Variants of a nanobody against the Lon proteolytic domain-containing protein from Chlorellaceae

Target sequence, which may be one domain of the protein: MPAGGVPKDGPSAGVTLAVALVSLFTGRCVRADTALTGELTLRGLVLPVGGVKEKVLAAKAAGMRQVILPSRNLKDVEMELTEEEKMGIILTPAERLDQVLRAAFDPPIGLIPAEVGYPVARL
Starting nanobody, with residues numbered straight along the chain shown, not by an antibody scheme: QVQLQESGGGLVQAGGSLRLSCAASGRTFSNYSMGWFRQAPGKEREFVAAISWSGGRTYDADSVKGRFAISRDNAKNTVYLQMNSLKPEDTAVYYCAAARRNILGLNTRFYKYWGQGTQVTVSS

Backbone model:
Amino acid sequence: MPAGGVPKDGPSAGVTLAVALVSLFTGRCVRADTALTGELTLRGLVLPVGGVKEKVLAAKAAGMRQVILPSRNLKDVEMELTEEEKMGIILTPAERLDQVLRAAFDPPIGLIPAEVGYPVARL
Amino acid sequence: QVQLQESGGGLVQAGGSLRLSCAASGRTFSNYSMGWFRQAPGKEREFVAAISWSGGRTYDADSVKGRFAISRDNAKNTVYLQMNSLKPEDTAVYYCAAARRNILGLNTRFYKYWGQGTQVTVSS
């Protein structure tokens, strides 16, 4: 996939990978009913992705009750999915990593400035 | 299609508690996810808390976590914000807002209907 330029934040990992790393380092599991999509910049901004309709439908088919998605993709879901296709699924739009972490873990992972740094989560 | 009316604001000493209520009228309340937002003078309206249409999922802003709790009573068409351990920084106009049932938004732009707000003032 070609990069669309040189953003100040640089290339990013997907939201799913970032959350998996947080899960590994904290020892906490992502909510079992939650699917995630999106790209993250190095500064923790959530960027839109393609194929979000298919990802929401796949999550619903897998029995998920929540999809955390880029806020900029919400219009794609609203335009492309029927009310029946959205039935029973919570769409949690996110713009920043802290919003993703708040929605992905129960209880939420807090972002607390540490004397030694600013971890994405309480590593 | 839904009208929202906040109540319960007022003046309170630091460390005190208030419970805000937001009564909804019009279309079926259970069709909406609900949120509380606040706006201090000279600042942008900011997210405080949100609750899904069924009440089964809630989110809180970091600034109020552990101190504020959102809840809803669908039989009474009302959403609540319990505010404990209040600080002067919590002084603001508090707004109730409603979004489509599937959207549990953490940002003002996802909320379609808004109340007129209720003032909360926390004195030191």
């Amino acid at each position: 996939m070609p990069a669309g330029g040189v953003p100040k934040d640089g290339p990013s990992a997907g939201v799913t990978l970032a959350v998996a790393l947080v899960s590994l380092f904290t020892g906490r599991c992502v909510r079992a009913d939650t699917a995630l999509t999106g790209e993250l910049t190095l500064r923790g901004l959530v960027l839109p992705v393609g194929g979000v309709k298919e990802k929401v439908l796949a999550a619903k088919a897998a029995g998920m009750r929540q999809v955390i998605l880029p806020s900029r993709n919400l219009k794609d879901v609203e335009m492309e999915l029927t009310e029946e296709e959205k039935m029973g699924i919570i769409l949690t739009p996110a713009e920043r990593l802290d919003q993703v972490l708040r929605a992905a873990f129960d209880p939420p992972i807090g972002l607390i400035p540490a004397e030694v740094g600013y971890p994405v989560a309480r590593l | 299609q839904v009208q929202l009316q906040e109540s319960g604001g007022g003046l309170v000493q630091a460390g005190g508690s208030l419970r805000l209520s937001c009564a909804a009228s019009g279309r079926t309340f259970s069709n909406y996810s609900m949120g509380w937002f606040r706006q201090a003078p000279g600042k942008e309206r900011e997210f405080v808390a949100a609750i899904s249409w069924s009440g089964g999922r809630t989110y809180d802003a970091d600034s109020v976590k552990g101190r504020f709790a959102i809840s809803r009573d669908n039989a009474k068409n009302t959403v609540y914000l319990q505010m404990n351990s209040l600080k002067p920084e919590d002084t603001a106009v508090y707004y109730c807002a409603a979004a489509r049932r599937n959207i549990l938004g953490l940002n003002t732009r996802f909320y379609k209907y808004w109340g007129q707000g209720t003032q909360v003032t926390v004195s030191s």

Everything said here about structure and binding, outcomes included, comes from computer prediction; nothing has been measured in a laboratory.

What happens when three of the starting design's residues change at once, Tyr59 in CDR2 and Leu104 and Arg109 in CDR3, in the variant Tyr59Asn/Leu104Trp/Arg109Asn?

Result: The combination is predicted to be strongly harmful, and the starting design remains the best design so far. There, the binder's Tyr59 hydrogen-bonds to target Gln66 and packs against Ala103, Leu104 rests on Ile90 and pairs backbone to backbone with Leu91, and Arg109 hydrogen-bonds to Ser71 and forms a salt bridge with Glu95. The variant settles into no trustworthy pose, so its new contacts cannot be read. One likely factor is that asparagine, being uncharged, cannot replace the salt bridge of Arg109, but the three replacements cannot be told apart.

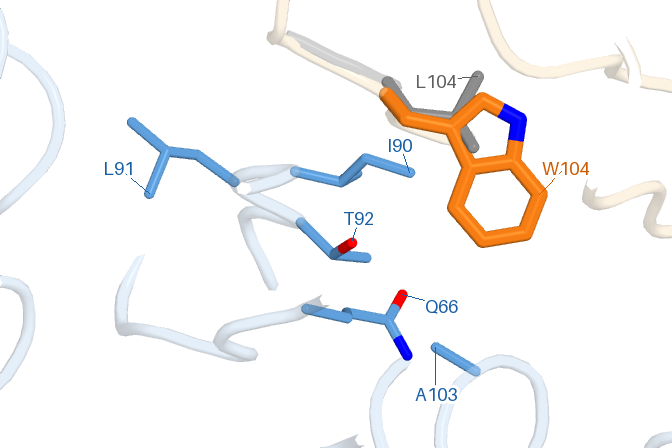
Close-up of Leu104Trp, with the old side chain in gray, the new one in orange and the target's Gln66, Ile90, Leu91, Thr92 and Ala103 in blue. These views use one predicted model apiece and draw its polar contacts as dashes; the text goes by what most predictions agree on, which may be fewer bonds.

What if a small polar residue in CDR2 becomes a larger polar one, and a branched nonpolar residue in CDR3 becomes a straight, flexible one: Ser54Asn/Leu106Met?

Result: This pair is predicted to be helpful, and it is carried forward as the best design so far. Neither Ser54 nor its replacement Asn54 holds a steady contact with the target. At position 106, leucine only grazes target Gln99 and Arg102, while methionine packs against both. The longer reach of methionine probably accounts for the added contact, though the pair was tried together and Asn54 may still play some part.

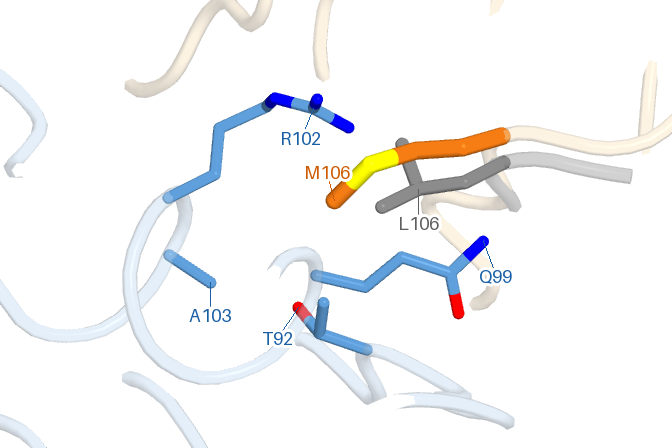
Close-up of Leu106Met, with the target's Thr92, Gln99, Arg102 and Ala103.

Can two nonpolar CDR3 residues be exchanged, one for a charged side chain and one for a flexible nonpolar one, as in Leu104Lys/Phe110Met?

Result: No; the variant is predicted to be strongly harmful and is set aside. In the best design so far, the binder's Leu104 lies against target Ile90 and shares backbone hydrogen bonding with Leu91, while Phe110 packs on Leu74 and Pro93. The prediction gives no reliable placement for either new side chain. Lysine's charge is probably a poor match for the nonpolar surface of Ile90, but the share of harm due to each replacement stays unknown.

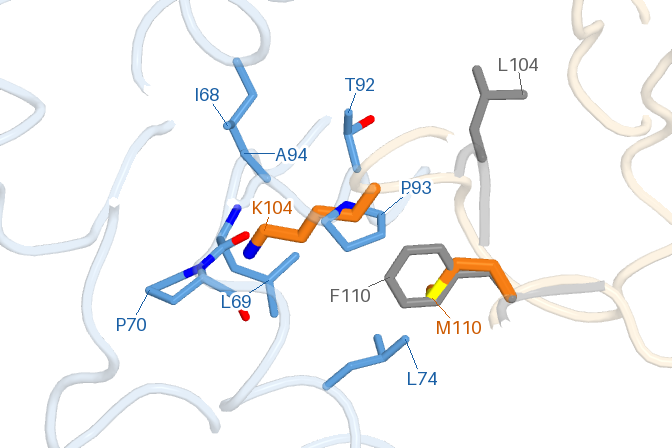
Close-up of Leu104Lys/Phe110Met, laid onto the earlier design's pose, with the target's Ile68, Leu69, Pro70, Leu74, Thr92, Pro93 and Ala94.

Arg101 in CDR3 can give way to another positively charged residue. What does Arg101Lys do?

Result: Little changes overall: the replacement is predicted to be harmless, with no gain to carry forward. Arg101 forms a salt bridge with target Glu83, and Lys101 loses it, making no lasting contact of its own. Elsewhere, the binder's Asn107 picks up a hydrogen bond to Glu95. The salt bridge at position 101 may therefore contribute little, or the new hydrogen bond may make up for it.

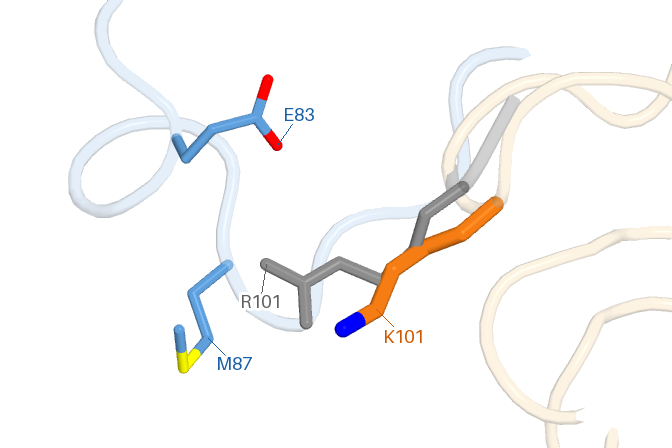
Close-up of Arg101Lys, with the target's Glu83 and Met87.

What if CDR2 trades a charged residue for a nonpolar one while CDR3 trades an aliphatic residue for an aromatic one: Arg57Leu/Ile103Phe?

Result: Strong harm is predicted for this pair, so the best design so far stays as it was. The binder's Arg57 forms a salt bridge with target Asp33 and packs on Arg31 and Ile90, despite sitting near the like charges of Arg31 and Arg65. Leu57 packs on Gln66 and Ile90 instead. Ile103 touches Leu74 and Pro93, whereas Phe103 touches Leu74, Glu78 and Leu91. Losing the charge pairing with Asp33 is a plausible cause, but the shifted packing of Phe103 could matter too.

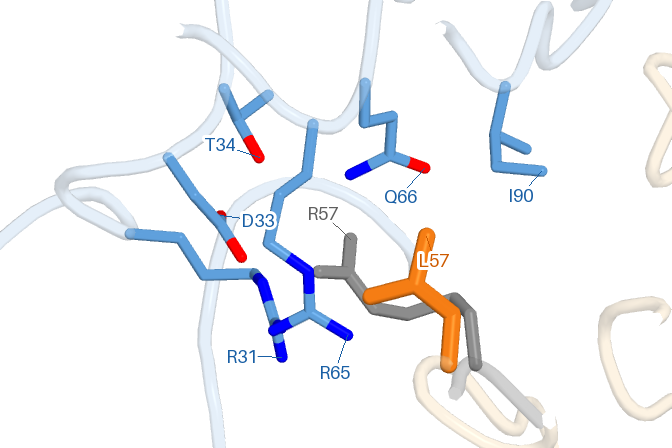
Close-up of Arg57Leu, with the target's Arg31, Asp33, Thr34, Arg65, Gln66 and Ile90.

Asn102, in CDR3, has a polar side chain. What if that side chain is cut back to a methyl group, as in Asn102Ala?

Result: The replacement is predicted to be harmful, and it is not kept. The side chain of Asn102 hydrogen-bonds to the target's backbone at Lys86 and Ile89, and it also packs on Leu91. Ala102 keeps only the backbone-to-backbone hydrogen bond with Leu91. As this is a single replacement, the loss can be placed at this position, most likely because alanine has no polar group to reach the target's backbone.

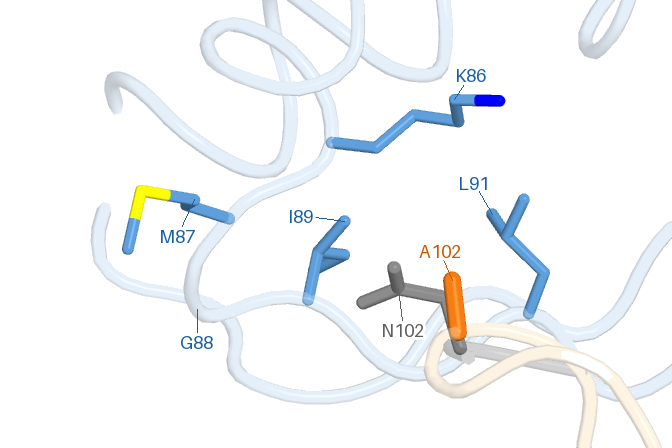
Close-up of Asn102Ala, with the target's Lys86, Met87, Gly88, Ile89 and Leu91.

What if three nonpolar CDR3 residues stay nonpolar but change size, one growing and two shrinking: Ile103Trp/Leu104Ala/Phe110Leu?

Result: This variant, too, is predicted to be strongly harmful and is dropped. In the best design so far, the binder's Ile103 and Phe110 both pack on target Leu74 and Pro93, and Leu104 packs on Ile90 while bonding through its backbone to Leu91. None of the new side chains has a dependable predicted position. Keeping the surface nonpolar is apparently not enough, perhaps because the sizes no longer suit it, though no single replacement can be blamed.

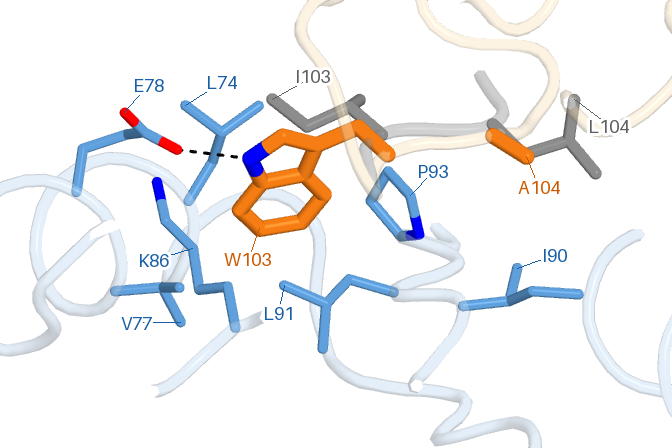
Close-up of Ile103Trp/Leu104Ala, with the target's Leu74, Val77, Glu78, Lys86, Ile90, Leu91 and Pro93.

How does the binder respond when Tyr59 in CDR2 becomes a larger aromatic residue and two CDR3 residues become small or medium polar ones, in Tyr59Trp/Ile103Asn/Arg109Ser?

Result: Badly, by the prediction: the combination is strongly harmful, and the best design so far is unchanged. Tyr59 hydrogen-bonds to target Gln66 and packs on Arg102 and Ala103, Ile103 packs on Leu74 and Pro93, and Arg109 pairs its charge with Glu95. No trustworthy pose shows what replaces these contacts. Polar Asn103 probably suits the nonpolar Leu74 and Pro93 poorly, but the effects of the three replacements remain mixed.

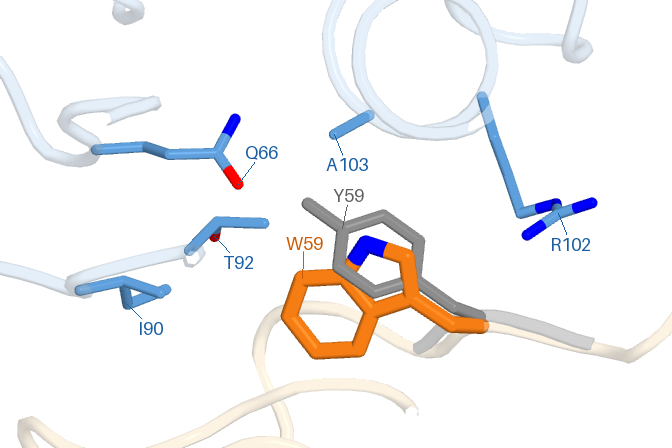
Close-up of Tyr59Trp, laid onto the earlier design's pose, with the target's Gln66, Ile90, Thr92, Arg102 and Ala103.

What if Ile103 in CDR3 is exchanged for its isomer, leucine, with nothing else altered: Ile103Leu?

Result: The change is predicted to be harmless, leaving the design about level with the best so far, so it is not carried forward. Both Ile103 and Leu103 pack on target Leu74 and Pro93. The two side chains have the same size and nonpolar character, which probably explains why the exchange makes so little difference.

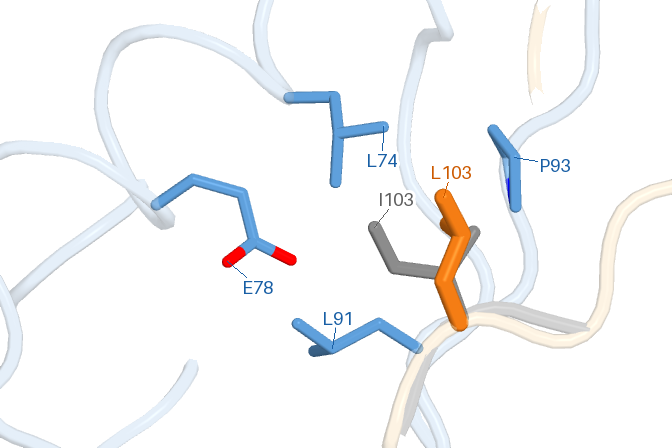
Close-up of Ile103Leu, with the target's Leu74, Glu78, Leu91 and Pro93.

Arg57 in CDR2 can also be replaced alone. What does a short, uncharged side chain do there, in Arg57Ser?

Result: It is predicted to be strongly harmful, and the arginine stays. The salt bridge with target Asp33 disappears along with the packing on Ile90, and Ser57 makes only slight contact with Arg31. Elsewhere, the binder's Arg100 gains a salt bridge with Glu83 but also lies near the like charge of Lys86. With only one residue replaced, the harm traces to position 57, where serine is probably too short and lacks the charge to pair with Asp33.

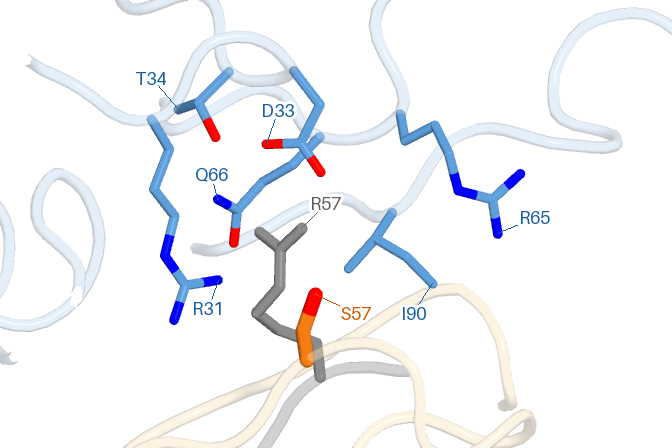
Close-up of Arg57Ser, with the target's Arg31, Asp33, Thr34, Arg65, Gln66 and Ile90.

What if three CDR3 residues change character together, with two arginines lost and one gained: Arg101Ser/Arg109Tyr/Phe110Arg?

Result: The prediction is again one of strong harm, and the variant is abandoned. In the best design so far, Arg101 and Arg109 form salt bridges with target Glu83 and Glu95, and Phe110 packs on Leu74 and Pro93. The variant has no reliable predicted pose. Placing a charged arginine where Phe110 meets nonpolar residues is likely unfavorable, but the other two replacements may share the blame.

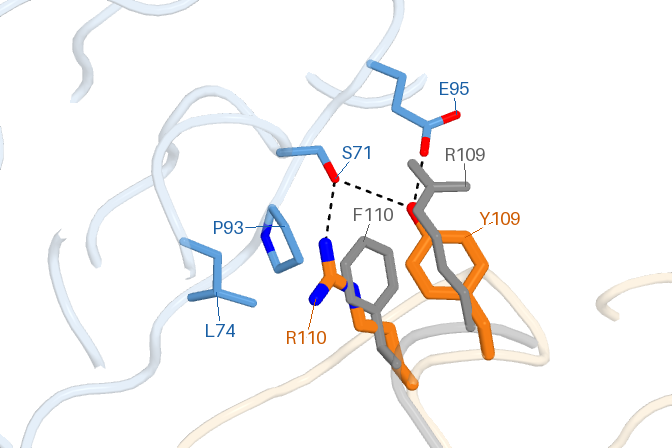
Close-up of Phe110Arg/Arg109Tyr, with the target's Ser71, Leu74, Pro93 and Glu95.

What if an aromatic residue in CDR2 becomes positively charged, while a positive residue in CDR3 keeps its charge but changes shape: Tyr59Arg/Arg109Lys?

Result: The pair is predicted to be harmful, though less severely than many of the combinations above, and it is not adopted. Arg59 keeps the hydrogen bond to target Gln66, adds one to Thr92 and still packs on Ala103, but no longer on Arg102. Lys109 keeps the salt bridge with Glu95 but loses the packing against it. The lost packing may outweigh the added hydrogen bond; which position matters more is unresolved.

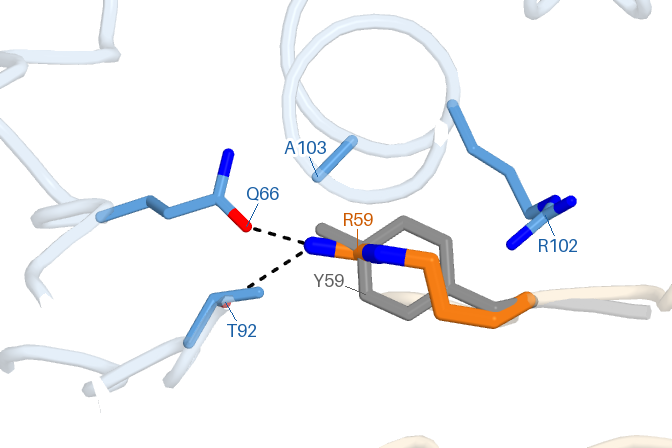
Close-up of Tyr59Arg, with the target's Gln66, Thr92, Arg102 and Ala103.

Asn107 in CDR3 is polar but uncharged. What if it gains a negative charge, as in Asn107Glu?

Result: The replacement is predicted to be helpful and becomes part of the best design so far. Asn107 has only marginal contact with target Glu95. Glu107 forms a salt bridge with Arg96 and a hydrogen bond to Gln99, although it also sits near the like charge of Glu95. Here the gain belongs to a single replacement, and the attraction to Arg96 probably outweighs the repulsion from Glu95.

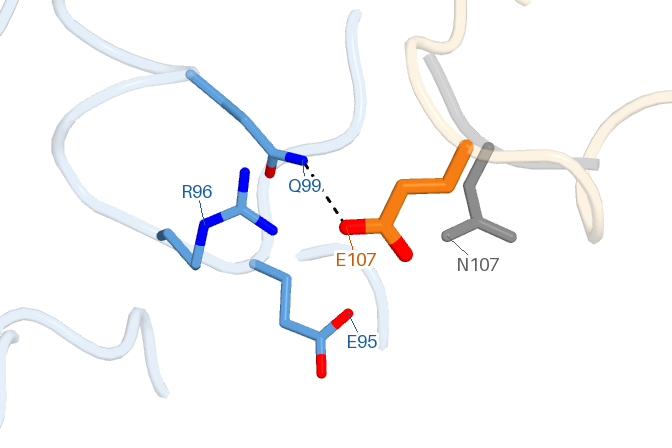
Close-up of Asn107Glu, with the target's Glu95, Arg96 and Gln99.

What if CDR2 and CDR3 each lose an arginine and Met106 returns to the leucine of the starting design: Arg57Ile/Met106Leu/Arg109Ser?

Result: This combination is predicted to be strongly harmful, so none of it is retained. The binder's Arg57 and Arg109 hold salt bridges with target Asp33 and Glu95, and Met106 packs on Gln99 and Arg102. The new side chains have no confident placement. Neither isoleucine nor serine can form a salt bridge, a likely part of the problem, but the contribution of Leu106 cannot be separated here.

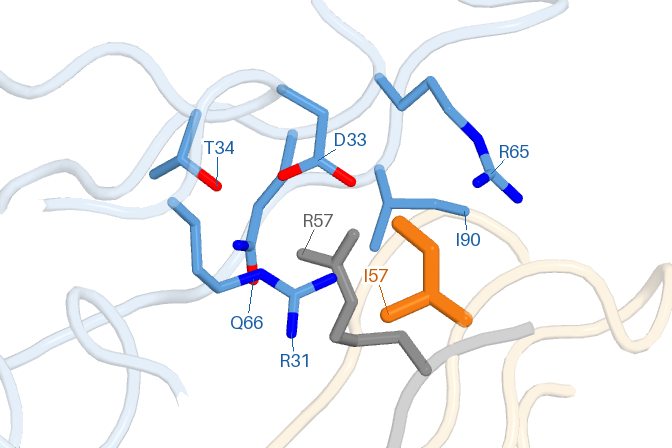
Close-up of Arg57Ile, with the target's Arg31, Asp33, Thr34, Arg65, Gln66 and Ile90.

And if Met106 in CDR3 alone goes back to leucine, in Met106Leu?

Result: Even alone, this replacement is predicted to be strongly harmful, and methionine stays. Leu106 still packs on target Gln99 but loses Arg102. Farther away, the hydrogen bond from the binder's Lys65 to the backbone of Pro108 and the salt bridge from Glu107 to Arg96 both vanish. The shorter reach of leucine may explain the lost contact with Arg102, but the visible changes do not fully account for so large an effect.

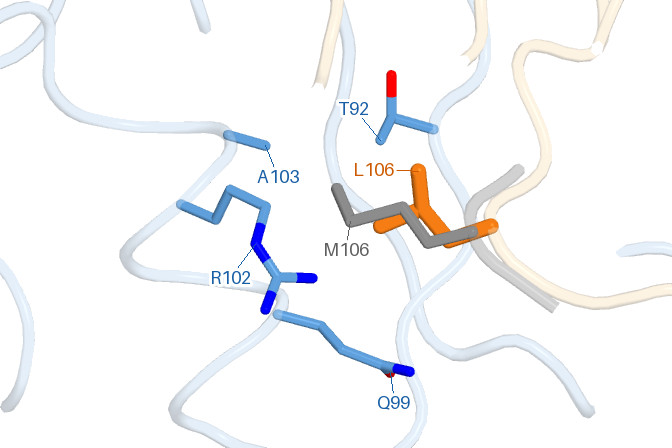
Close-up of Met106Leu, with the target's Thr92, Gln99, Arg102 and Ala103.

What if CDR3 loses a charge, trims an aliphatic side chain and swaps a glycine for a rigid proline: Arg100Ser/Ile103Val/Gly105Pro?

Result: Together these are predicted to be helpful, and all three are carried forward. Arg100 gives up its salt bridge with target Glu78, which Ser100 merely brushes. Val103 still packs on Leu74 and Pro93, and Pro105 now packs on Pro93, which Gly105 hardly meets. Elsewhere, Tyr59 gains a hydrogen bond to Thr92 and Glu107 one to Ser71, while Trp53 and Arg57 lose their packing on Ile90. The added nonpolar contact from proline may help, but no single replacement can claim the gain.

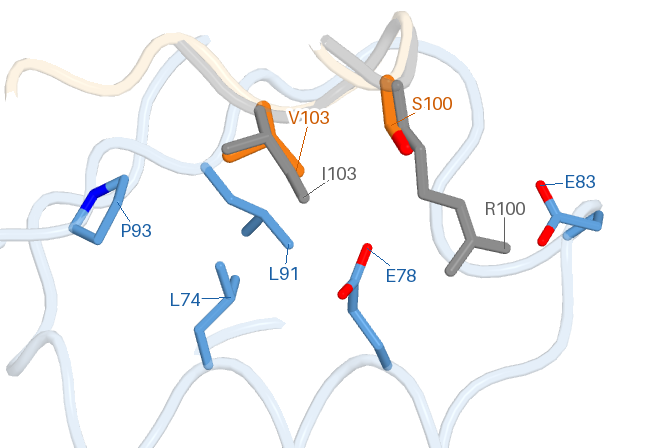
Close-up of Ile103Val/Arg100Ser, with the target's Leu74, Glu78, Glu83, Leu91 and Pro93.

That last variant is the overall best, and it is predicted to be far better than the starting design. It carries Ser54Asn, Arg100Ser, Ile103Val, Gly105Pro, Leu106Met and Asn107Glu.
Final design: QVQLQESGGGLVQAGGSLRLSCAASGRTFSNYSMGWFRQAPGKEREFVAAISWNGGRTYDADSVKGRFAISRDNAKNTVYLQMNSLKPEDTAVYYCAAASRNVLPMETRFYKYWGQGTQVTVSS

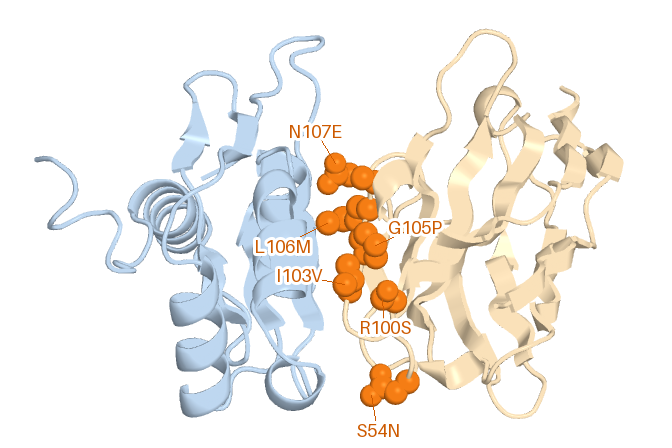
The whole final complex, with the target in pale blue, the binder in pale orange and the side chains that differ from the start shown as orange spheres.

What does this target want from a binder? The predictions favor a CDR3 that supplies most of the contacts, backed by a few residues in and near CDR2. The clearest lessons come from single replacements. Position 57 favors arginine, which pairs with target Asp33; serine alone is strongly harmful, and leucine and isoleucine appear only in harmful combinations. Position 102 favors asparagine, whose side chain bonds to the target's backbone at Lys86 and Ile89. Position 106 favors methionine over leucine, and position 107 favors glutamate over asparagine.

Position 103 favors a mid-sized aliphatic side chain against Leu74 and Pro93: leucine is harmless in place of isoleucine, and valine belongs to a helpful set. Phenylalanine, tryptophan and asparagine there occur only in harmful combinations.

Other advice is more tentative, because the replacements came in groups. Keeping Tyr59, Leu104, Arg109 and Phe110 looks prudent, since every variant that changes any of them is predicted to be harmful. Arg109 offers a positive charge to Glu95, and Phe110 an aromatic face to Leu74 and Pro93. Proline at 105 and serine at 100 are acceptable in the final combination, but their separate effects are unknown, as is that of Asn54. Position 101 seems more forgiving, at least toward lysine.

In short, the predictions favor matching charge to Asp33 and Glu95, keeping nonpolar side chains of suitable size against Leu74 and Pro93, and preserving the polar link to the target's backbone. They advise against removing the arginine at 57, and they give reason for caution about placing charged or polar groups on the nonpolar patch.